Target, a TIR domain-containing protein from Brassicaceae (possibly a single domain of it): MLAISSTKVETGPEVFINFRGAELRTNFVSHLHAELKLQGINAFIDTDEDAGEKLENLFRRIEESRVALAILSSRYTESRWCLDELVRIKECVDRCTLWVIPILYKLKPATVKKLEGDFGDKLWNLWRQRGHHRGDTIIKWDAALQDVAARSLMVLEEHRDYCTIVHFS

Starting minibinder, 76 residues: NEEEEEEEEEEERLLSLKNIVLAILTVMLKEYGETNPEVREVLEKYRKLLKKVKTEEEYEEVMEKFQEEIEEALSQ

Predicted starting complex, target first:
């Protein structure tokens, strides 16, 4: 209780960063997180949680945020946790309590919209691996992905070494 | 003063959103700006336009056009 009350006094994160992939953690996401911090913007990366933190705590952080950055990449659909977070993000957006900024990292909008290639294959494999044929789960994942793909998106291409940028900021 | 509180909350959300997008544009400008003049021009243009946004409708319009122009510039 005391830790919760202390955290609540400083408010939850202004930005929740939803992403999958170790490569992003060491390049784009780390650079973005550093820039946000430099600008005084409190941002939460879902990989900052302790091992064993309940998914409910992640949902609470999403609900406490003002903005969510949904960074979709080719490995995004490997993670049920990222997809479940995206569904919660969509629910908050639908209630007008959260803004989402979708970012496609080395990923074309058409690939998400059509569930093409490895991106789509991983999504279907993930659903099959659960042993639950809850049609509403895959429907919710798809709807959240379609909603993100339909918004004004930022598409990032793999052209740059982020280390060079850090030296000049 | 529920009406006043709602207006302040909406204004704070828009300001937060603008500042976050400006941070993203800053990272992109450092990443692409030295080697891609077309991308640099788009990023600089939209940083200026975004700073002038006053409403959520204006924000959505600016971001939609930004997305179109940056995708075109990146496809070079």
């Amino acid at each position: 209780m005391l830790a919760i009350s202390s955290t609540k006094v400083e408010t939850g994160p202004e930005v929740f960063i939803n992403f999958r992939g170790a490569e992003l953690r060491t390049n784009f996401v780390s650079h973005l997180h550093a820039e946000l911090k430099l600008q005084g913007i409190n941002a939460f990366i879902d990989t900052d949680e302790d091992a064993g933190e309940k998914l409910e705590n992640l949902f609470r952080r999403i609900e406490e945020s003002r903005v969510a950055l949904a960074i979709l990449s080719s490995r995004y659909t490997e993670s049920r946790w990222c997809l479940d977070e995206l569904v919660r993000i969509k629910e908050c957006v639908d209630r007008c309590t959260l803004w989402v900024i979708p970012i496609l990292y080395k990923l074309k909008p058409a690939t998400v919209k059509k569930l093409e290639g490895d991106f789509g294959d991983k999504l279907w494999n993930l659903w099959r691996q659960r042993g639950h044929h809850r049609g509403d789960t895959i429907i919710k994942w798809d709807a959240a992905l379609q909603d993100v793909a339909a918004r004004s998106l930022m598409v990032l291409e793999e052209h740059r070494d982020y280390c060079t940028i850090v030296h000049f900021s | 003063n529920e009406e006043e509180e709602e207006e302040e909350e909406e204004e704070e959300r828009l300001l937060s959103l603008k500042n976050i997008v400006l941070a993203i544009l800053t990272v992109m400008l450092k990443e692409y700006g030295e080697t891609n003049p077309e991308v640099r021009e788009v990023l600089e243009k939209y940083r200026k336009l975004l700073k002038k946004v006053k409403t959520e409708e204006e924000y959505e319009e600016v971001m939609e056009k930004f997305q179109e122009e940056i995708e075109e510039a990146l496809s070079q």

The site combined a helical face of the target (Phe28 to Leu36), hydrophobic strand residues (Val15, Val67, Trp99, Ile101) and loops bearing Glu14, Arg66 and Leu153. The binder lay against it with helices 1 and 3. All structures and binding outcomes here were computed, and none was measured. Each step was compared with the parent sequence, the best design up to that point. Edited residues belong to the binder, and their contact partners to the target.

## Step 1: S16T, V27P

Both edits lay in helix 1, where Ser16 hydrogen-bonded to target Glu14 and Val27 rested against Phe28, His31, Leu32 and Glu35. The pair was predicted to weaken binding and was discarded. Thr16 hydrogen-bonded to Arg66 instead, Pro27 made no lasting contact, and binder Lys30 lost its salt bridge to target Glu35. Proline lacks a backbone amide hydrogen and may have distorted the helix.

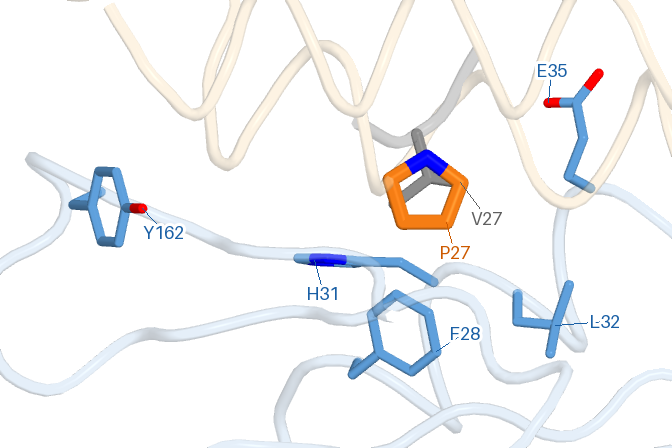
Close-up of V27P near target Phe28, His31, Leu32 and Glu35, with the old side chain gray, the new one orange and target residues blue. Only one of the repeated predictions is pictured each time, with dashes for its possible hydrogen bonds; a bond that most other predictions lack is treated as absent in the text.

## Step 2: R13A, A23K, Q67R

In helix 1, Arg13 touched target Trp99 and Ala23 touched Leu36. In helix 3, Gln67 hydrogen-bonded to the backbone of Leu153 and Met154. These edits were predicted to weaken binding greatly, and the parent sequence stayed. The binder could not be placed reliably, so the new contacts were unknown. Long, charged side chains may have fitted poorly at 23 or 67.

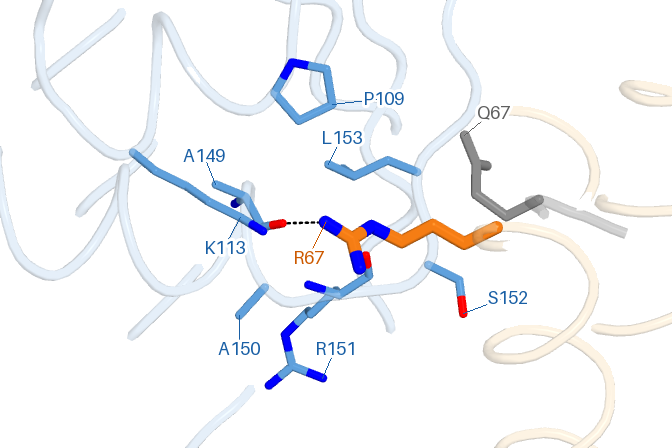
Q67R near target Arg151, Ser152 and Leu153.

## Step 3: N19K, E71Q

Asn19 in helix 1 only grazed target Ile41, and Glu71 in helix 3 had no persistent partner. Together the edits were predicted to strengthen binding, and both were carried forward. Lys19 lay against Ile41 and Gln71 against Val155. Lysine's long aliphatic stem and the removal of a charge at 71 plausibly suited these nonpolar neighbors.

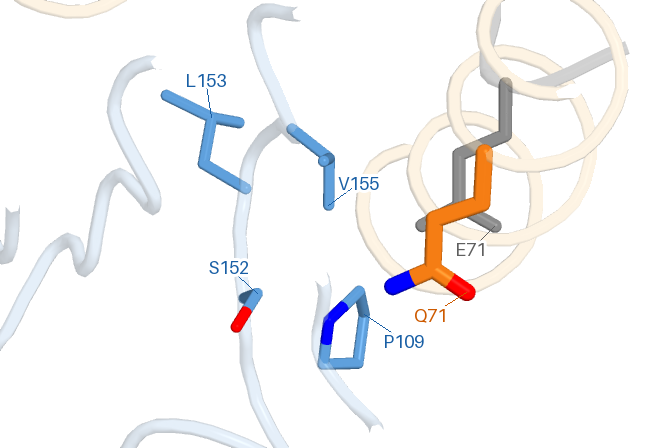
E71Q near target Ser152, Leu153 and Val155.

## Step 4: E56P, E64D

In helix 3, Glu56 leaned on target Trp99, while Glu64 made no regular contact. Predicted binding was essentially unchanged, and neither edit was kept. Pro56 still touched Trp99 and Asp64 remained unengaged, suggesting that the contact at 56 did not need a charge.

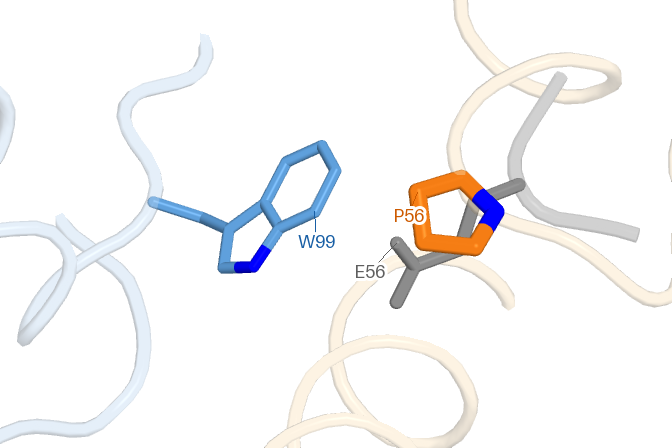
E56P beside target Trp99.

## Step 5: R13T, I20T

These helix 1 edits replaced Arg13, which lay on target Trp99, and Ile20, which sat among Val15, Leu36, Val67 and Leu69. The double edit was predicted to strengthen binding and entered the parent sequence. Thr13 only brushed Arg66 and Trp99, Thr20 contacted Leu36, Leu69 and Ile101, and binder Tyr32 lost touch with His159. The contacts did not readily explain the gain, although removing a positive charge near Arg66 may have helped.

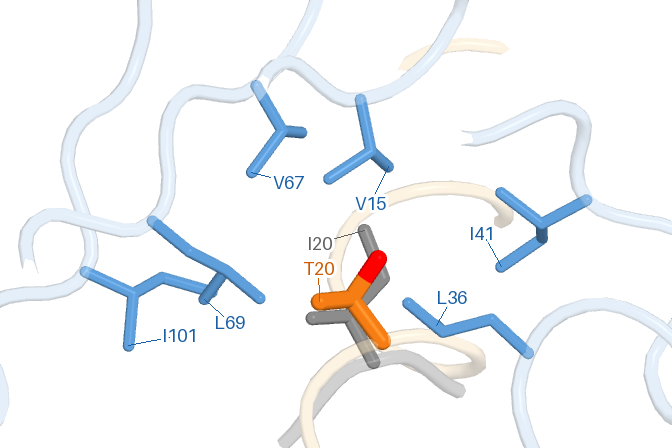
I20T among target Val15, Leu36, Val67, Leu69 and Ile101.

## Step 6: I24W, Q67M, Q71I

Ile24 in helix 1 nestled against target Leu32 and Ile103. In helix 3, Gln67 now just skimmed Ser152 and Leu153, and Gln71 skimmed Val155. A large weakening of binding was predicted, and the set was dropped. Trp24 met Phe28, Ile103 and Met154, Met67 met Ser152, Leu153 and Ile165, and Ile71 grazed Ile165 and Val166. Tryptophan may have been too bulky for the middle of the interface, but it was not tested alone.

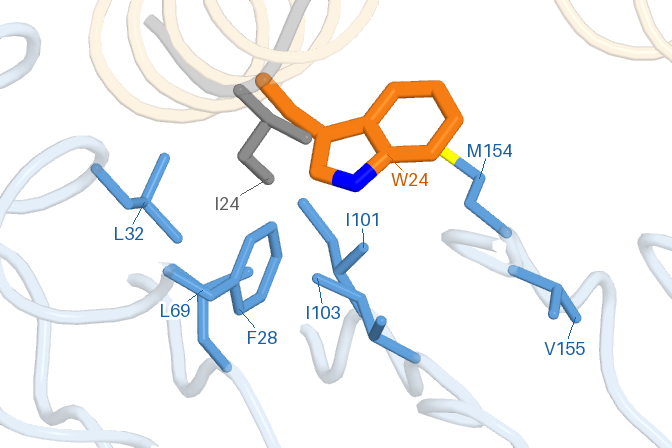
I24W near target Phe28, Leu32, Ile103 and Met154.

## Step 7: E12K, S16V, T26N, V27A

Along helix 1, Glu12 formed a salt bridge with target Arg66, Ser16 hydrogen-bonded to Glu14, Thr26 touched Glu35, and Val27 touched Phe28, His31 and Leu32. The combination was predicted to strengthen binding and was retained.

Val16 fitted against Glu14, Ile41 and Val67, Asn26 hydrogen-bonded to Glu35, and Ala27 kept valine's partners. Elsewhere, binder Lys19 reached Gln39, Lys30 reached His31, and Glu31 hydrogen-bonded to Tyr105. Lys12 lay against the like-charged Arg66, normally an unfavorable pairing, so the other gains may have outweighed a cost there.

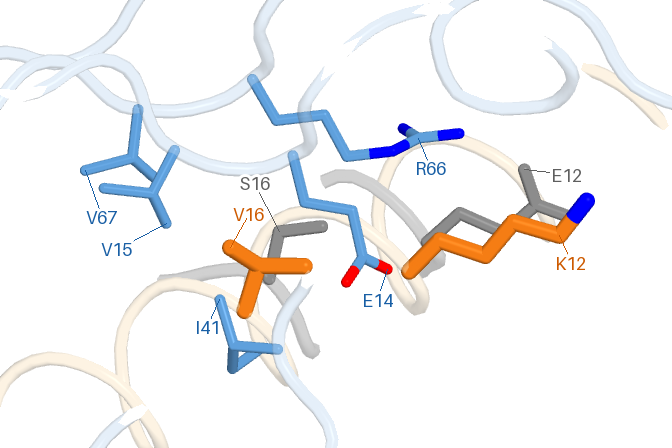
S16V and E12K near target Glu14, Ile41, Arg66 and Val67.

## Step 8: L17Y, K19D, E64D

In helix 1, Leu17 sat against target Val67, Trp99 and Ile101, while Lys19 touched Gln39 and Ile41 and hydrogen-bonded to the Gln39 backbone. Glu64 had no partner. The edits were predicted to weaken binding and were set aside.

Tyr17 kept leucine's neighbors, Asp19 retained only Ile41, and Asp64 stayed unengaged. Binder Thr13 gained Arg66 and Leu14 gained Trp99, but Val16 lost Ile41, and Tyr59 and Glu60 lost Trp99. Since E64D had appeared harmless in step 4, crowding at 17 or the lost hydrogen bond at 19 was the likelier cause.

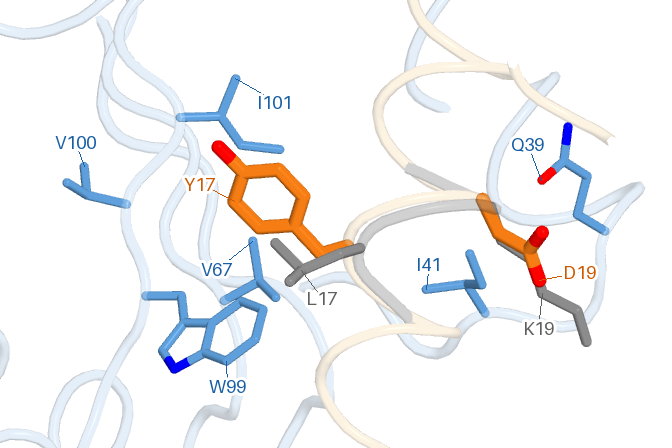
L17Y and K19D near target Gln39, Ile41, Val67, Trp99 and Ile101.

## Step 9: E5A, E64D

Neither Glu5 in helix 1 nor Glu64 in helix 3 had a stable target contact. The pair was predicted to leave binding about the same, so the parent sequence stood. The replacements made no stable contacts either, consistent with both positions lying outside the interface.

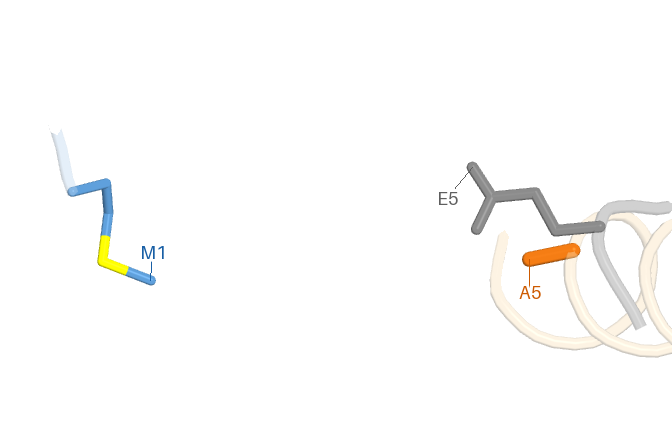
E5A with target Met1.

## Step 10: T20V, T35V

In helix 1, Thr20 contacted target Leu36, Leu69 and Ile101, whereas Thr35 had no consistent partner. Exchanging both hydroxyls for methyl groups was predicted to weaken binding, and the threonines were kept. Val20 had the same neighbors and Val35 gained none, leaving the result unexplained by contacts. Together with step 5, this hinted that position 20 preferred threonine despite its hydrophobic surroundings.

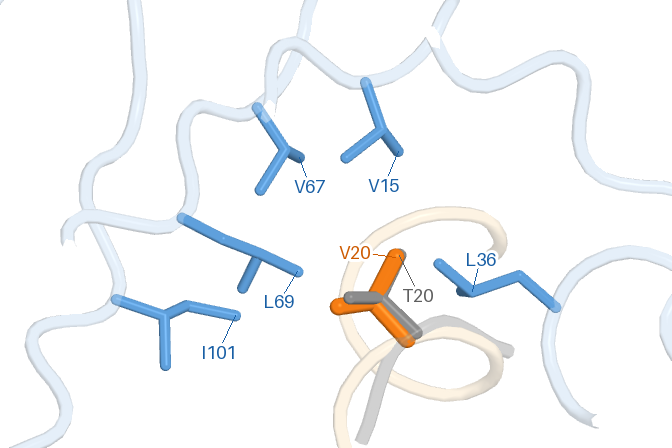
T20V among target Leu36, Leu69 and Ile101.

## Step 11: N26R, T35W, N36T, Q67F

Asn26 in helix 1 hydrogen-bonded to target Glu35, while binder Thr35 and the adjoining loop residue Asn36 were unengaged. Gln67 in helix 3 touched Leu153 and Met154 and hydrogen-bonded to the latter's backbone. This set was predicted to weaken binding and was not adopted.

Arg26 touched Glu35 without the hydrogen bond, Trp35 reached Cys163 and Ile165, Thr36 stayed free, and Phe67 met Met154 and His167. Binder Lys30 regained its salt bridge to Glu35, and Thr13 moved from Trp99 to Arg66. The added aromatic contacts apparently did not offset the lost hydrogen bonds or the extra bulk.

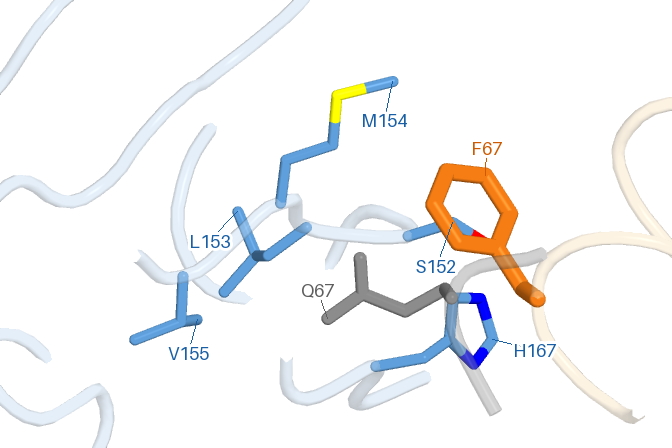
Q67F near target Leu153, Met154 and His167.

## Step 12: E9D, L22N, E60Q

In helix 1, Glu9 held target Arg66 through a salt bridge and a backbone hydrogen bond, and Leu22 grazed Gln39. Glu60 in helix 3 rested on Trp99. No appreciable change in binding was predicted, and the edits were not carried forward. Each replacement preserved its predecessor's contacts, suggesting that a shorter acid sufficed at 9 and that 60 needed no charge.

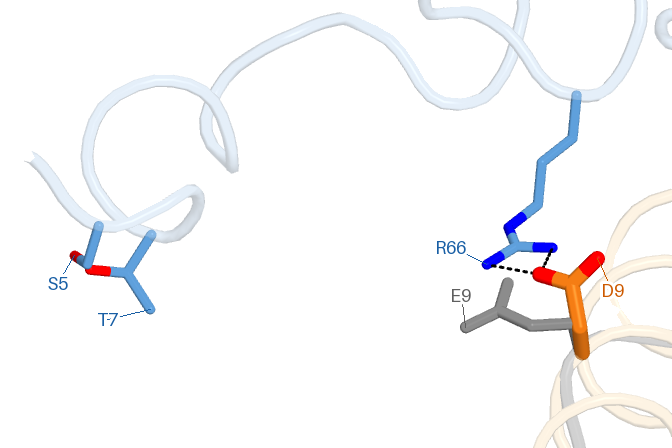
E9D near target Ser5, Thr7 and Arg66.

## Step 13: E5S, E9I, Q76D

Glu9 in helix 1 was paired with target Arg66, while Glu5 and the terminal Gln76 had no regular partners. The three edits were predicted to weaken binding and were rejected. Ile9 lost the salt bridge and hydrogen bond and only brushed Arg66, and Ser5 and Asp76 stayed unengaged. Although binder Lys30 formed a salt bridge with Glu35, the contrast with step 12 suggested that the acid at 9 mattered.

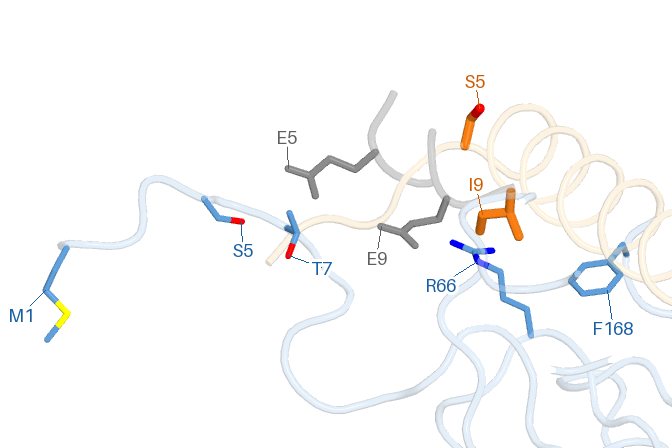
E9I and E5S near target Met1, Ser5, Thr7 and Arg66.

## Step 14: E5A, Q67A, L74F

Glu5 had no partner. In helix 3, Gln67 touched target Leu153 and Met154, with a hydrogen bond to the Met154 backbone, and Leu74 skimmed Val155 and Glu157. These edits were predicted to strengthen binding and yielded a new parent sequence.

Ala5 stayed free, Ala67 touched Ser152, Phe74 lay on Leu156 and Glu157, and binder Glu31 gained a hydrogen bond to His159. As E5A had appeared neutral in step 9, the benefit probably came from helix 3, where a small residue at 67 and a broad ring at 74 may have allowed a closer fit.

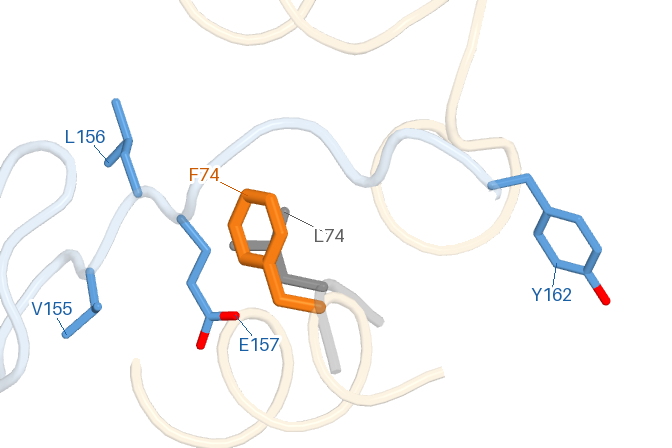
L74F near target Val155, Leu156, Glu157 and Tyr162.

## Step 15: L17I, V21I, I24F, E31D

In helix 1, Leu17 contacted target Val67, Trp99 and Ile101, Val21 contacted Met154, and Ile24 contacted Leu32, Leu69, Ile103 and Met154. Glu31 hydrogen-bonded to Tyr105 and His159 and formed a salt bridge with Lys106. The set was predicted to weaken binding and was discarded.

The binder shifted on the target. Ile17 kept only Trp99, Ile21 met Ile101, and Phe24 met Phe28, Ile103, Met154 and Leu156. Asp31 exchanged its polar network for a hydrogen bond to target His31. Binder Tyr32 lost Leu156 and His159, and Glu60 lost Trp99. A reshaped hydrophobic core, a shorter acid or both could have caused the shift.

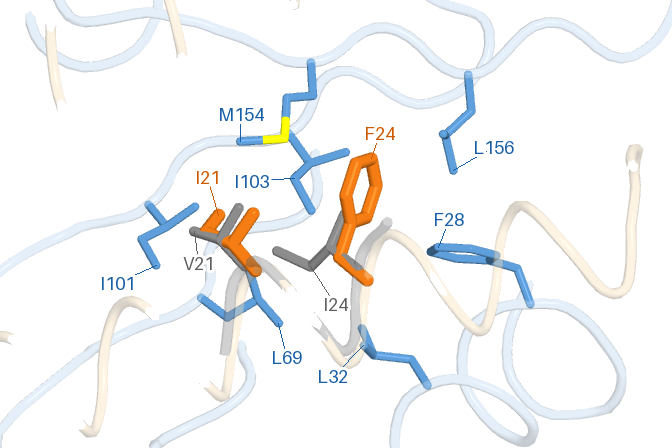
I24F and V21I near target Phe28, Ile101, Ile103, Met154 and Leu156.

## The final design

The best design, from step 14, had a confidently modelled interface and was predicted to bind far more strongly than the starting sequence. It carried E5A, E12K, R13T, S16V, N19K, I20T, T26N, V27A, Q67A, E71Q and L74F.

Final sequence: NEEEAEEEEEEKTLLVLKKTVLAILNAMLKEYGETNPEVREVLEKYRKLLKKVKTEEEYEEVMEKFAEEIQEAFSQ

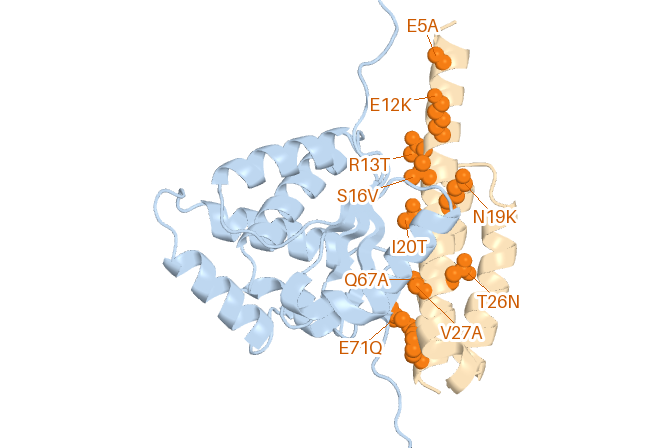
The whole final complex, with the target pale blue, the binder pale orange and side chains that differ from the start as orange spheres.

Because edits came in groups, preferences at single positions remained inferences. The predictions favored small to medium side chains along the center of helix 1: Val16, Leu17, Thr20, Val21, Ala23, Ile24 and Ala27. These covered the target's hydrophobic surface, including Leu32, Leu36, Val67, Leu69, Ile101, Ile103 and Met154. Around them, the predictions favored an acid at 9 for target Arg66, lysine at 19 for the Gln39 backbone, asparagine at 26 for Glu35, and glutamate at 31 for Tyr105, Lys106 and His159. Binder Tyr32 added a hydrogen bond to the Glu157 backbone.

On helix 3, binder positions 56, 59 and 60 covered target Trp99, with no apparent need for charge at 56 or 60, and Met63 and Phe66 covered Met154. The favored set had alanine at 67, glutamine at 71 against Val155, and phenylalanine at 74 against Leu156.

The predictions disfavored designs with proline at 27, aromatic rings at 17 or 24, lysine at 23, or arginine, methionine or phenylalanine at 67. They also disfavored designs that removed the acid at 9 or put aspartate at 19 or 31.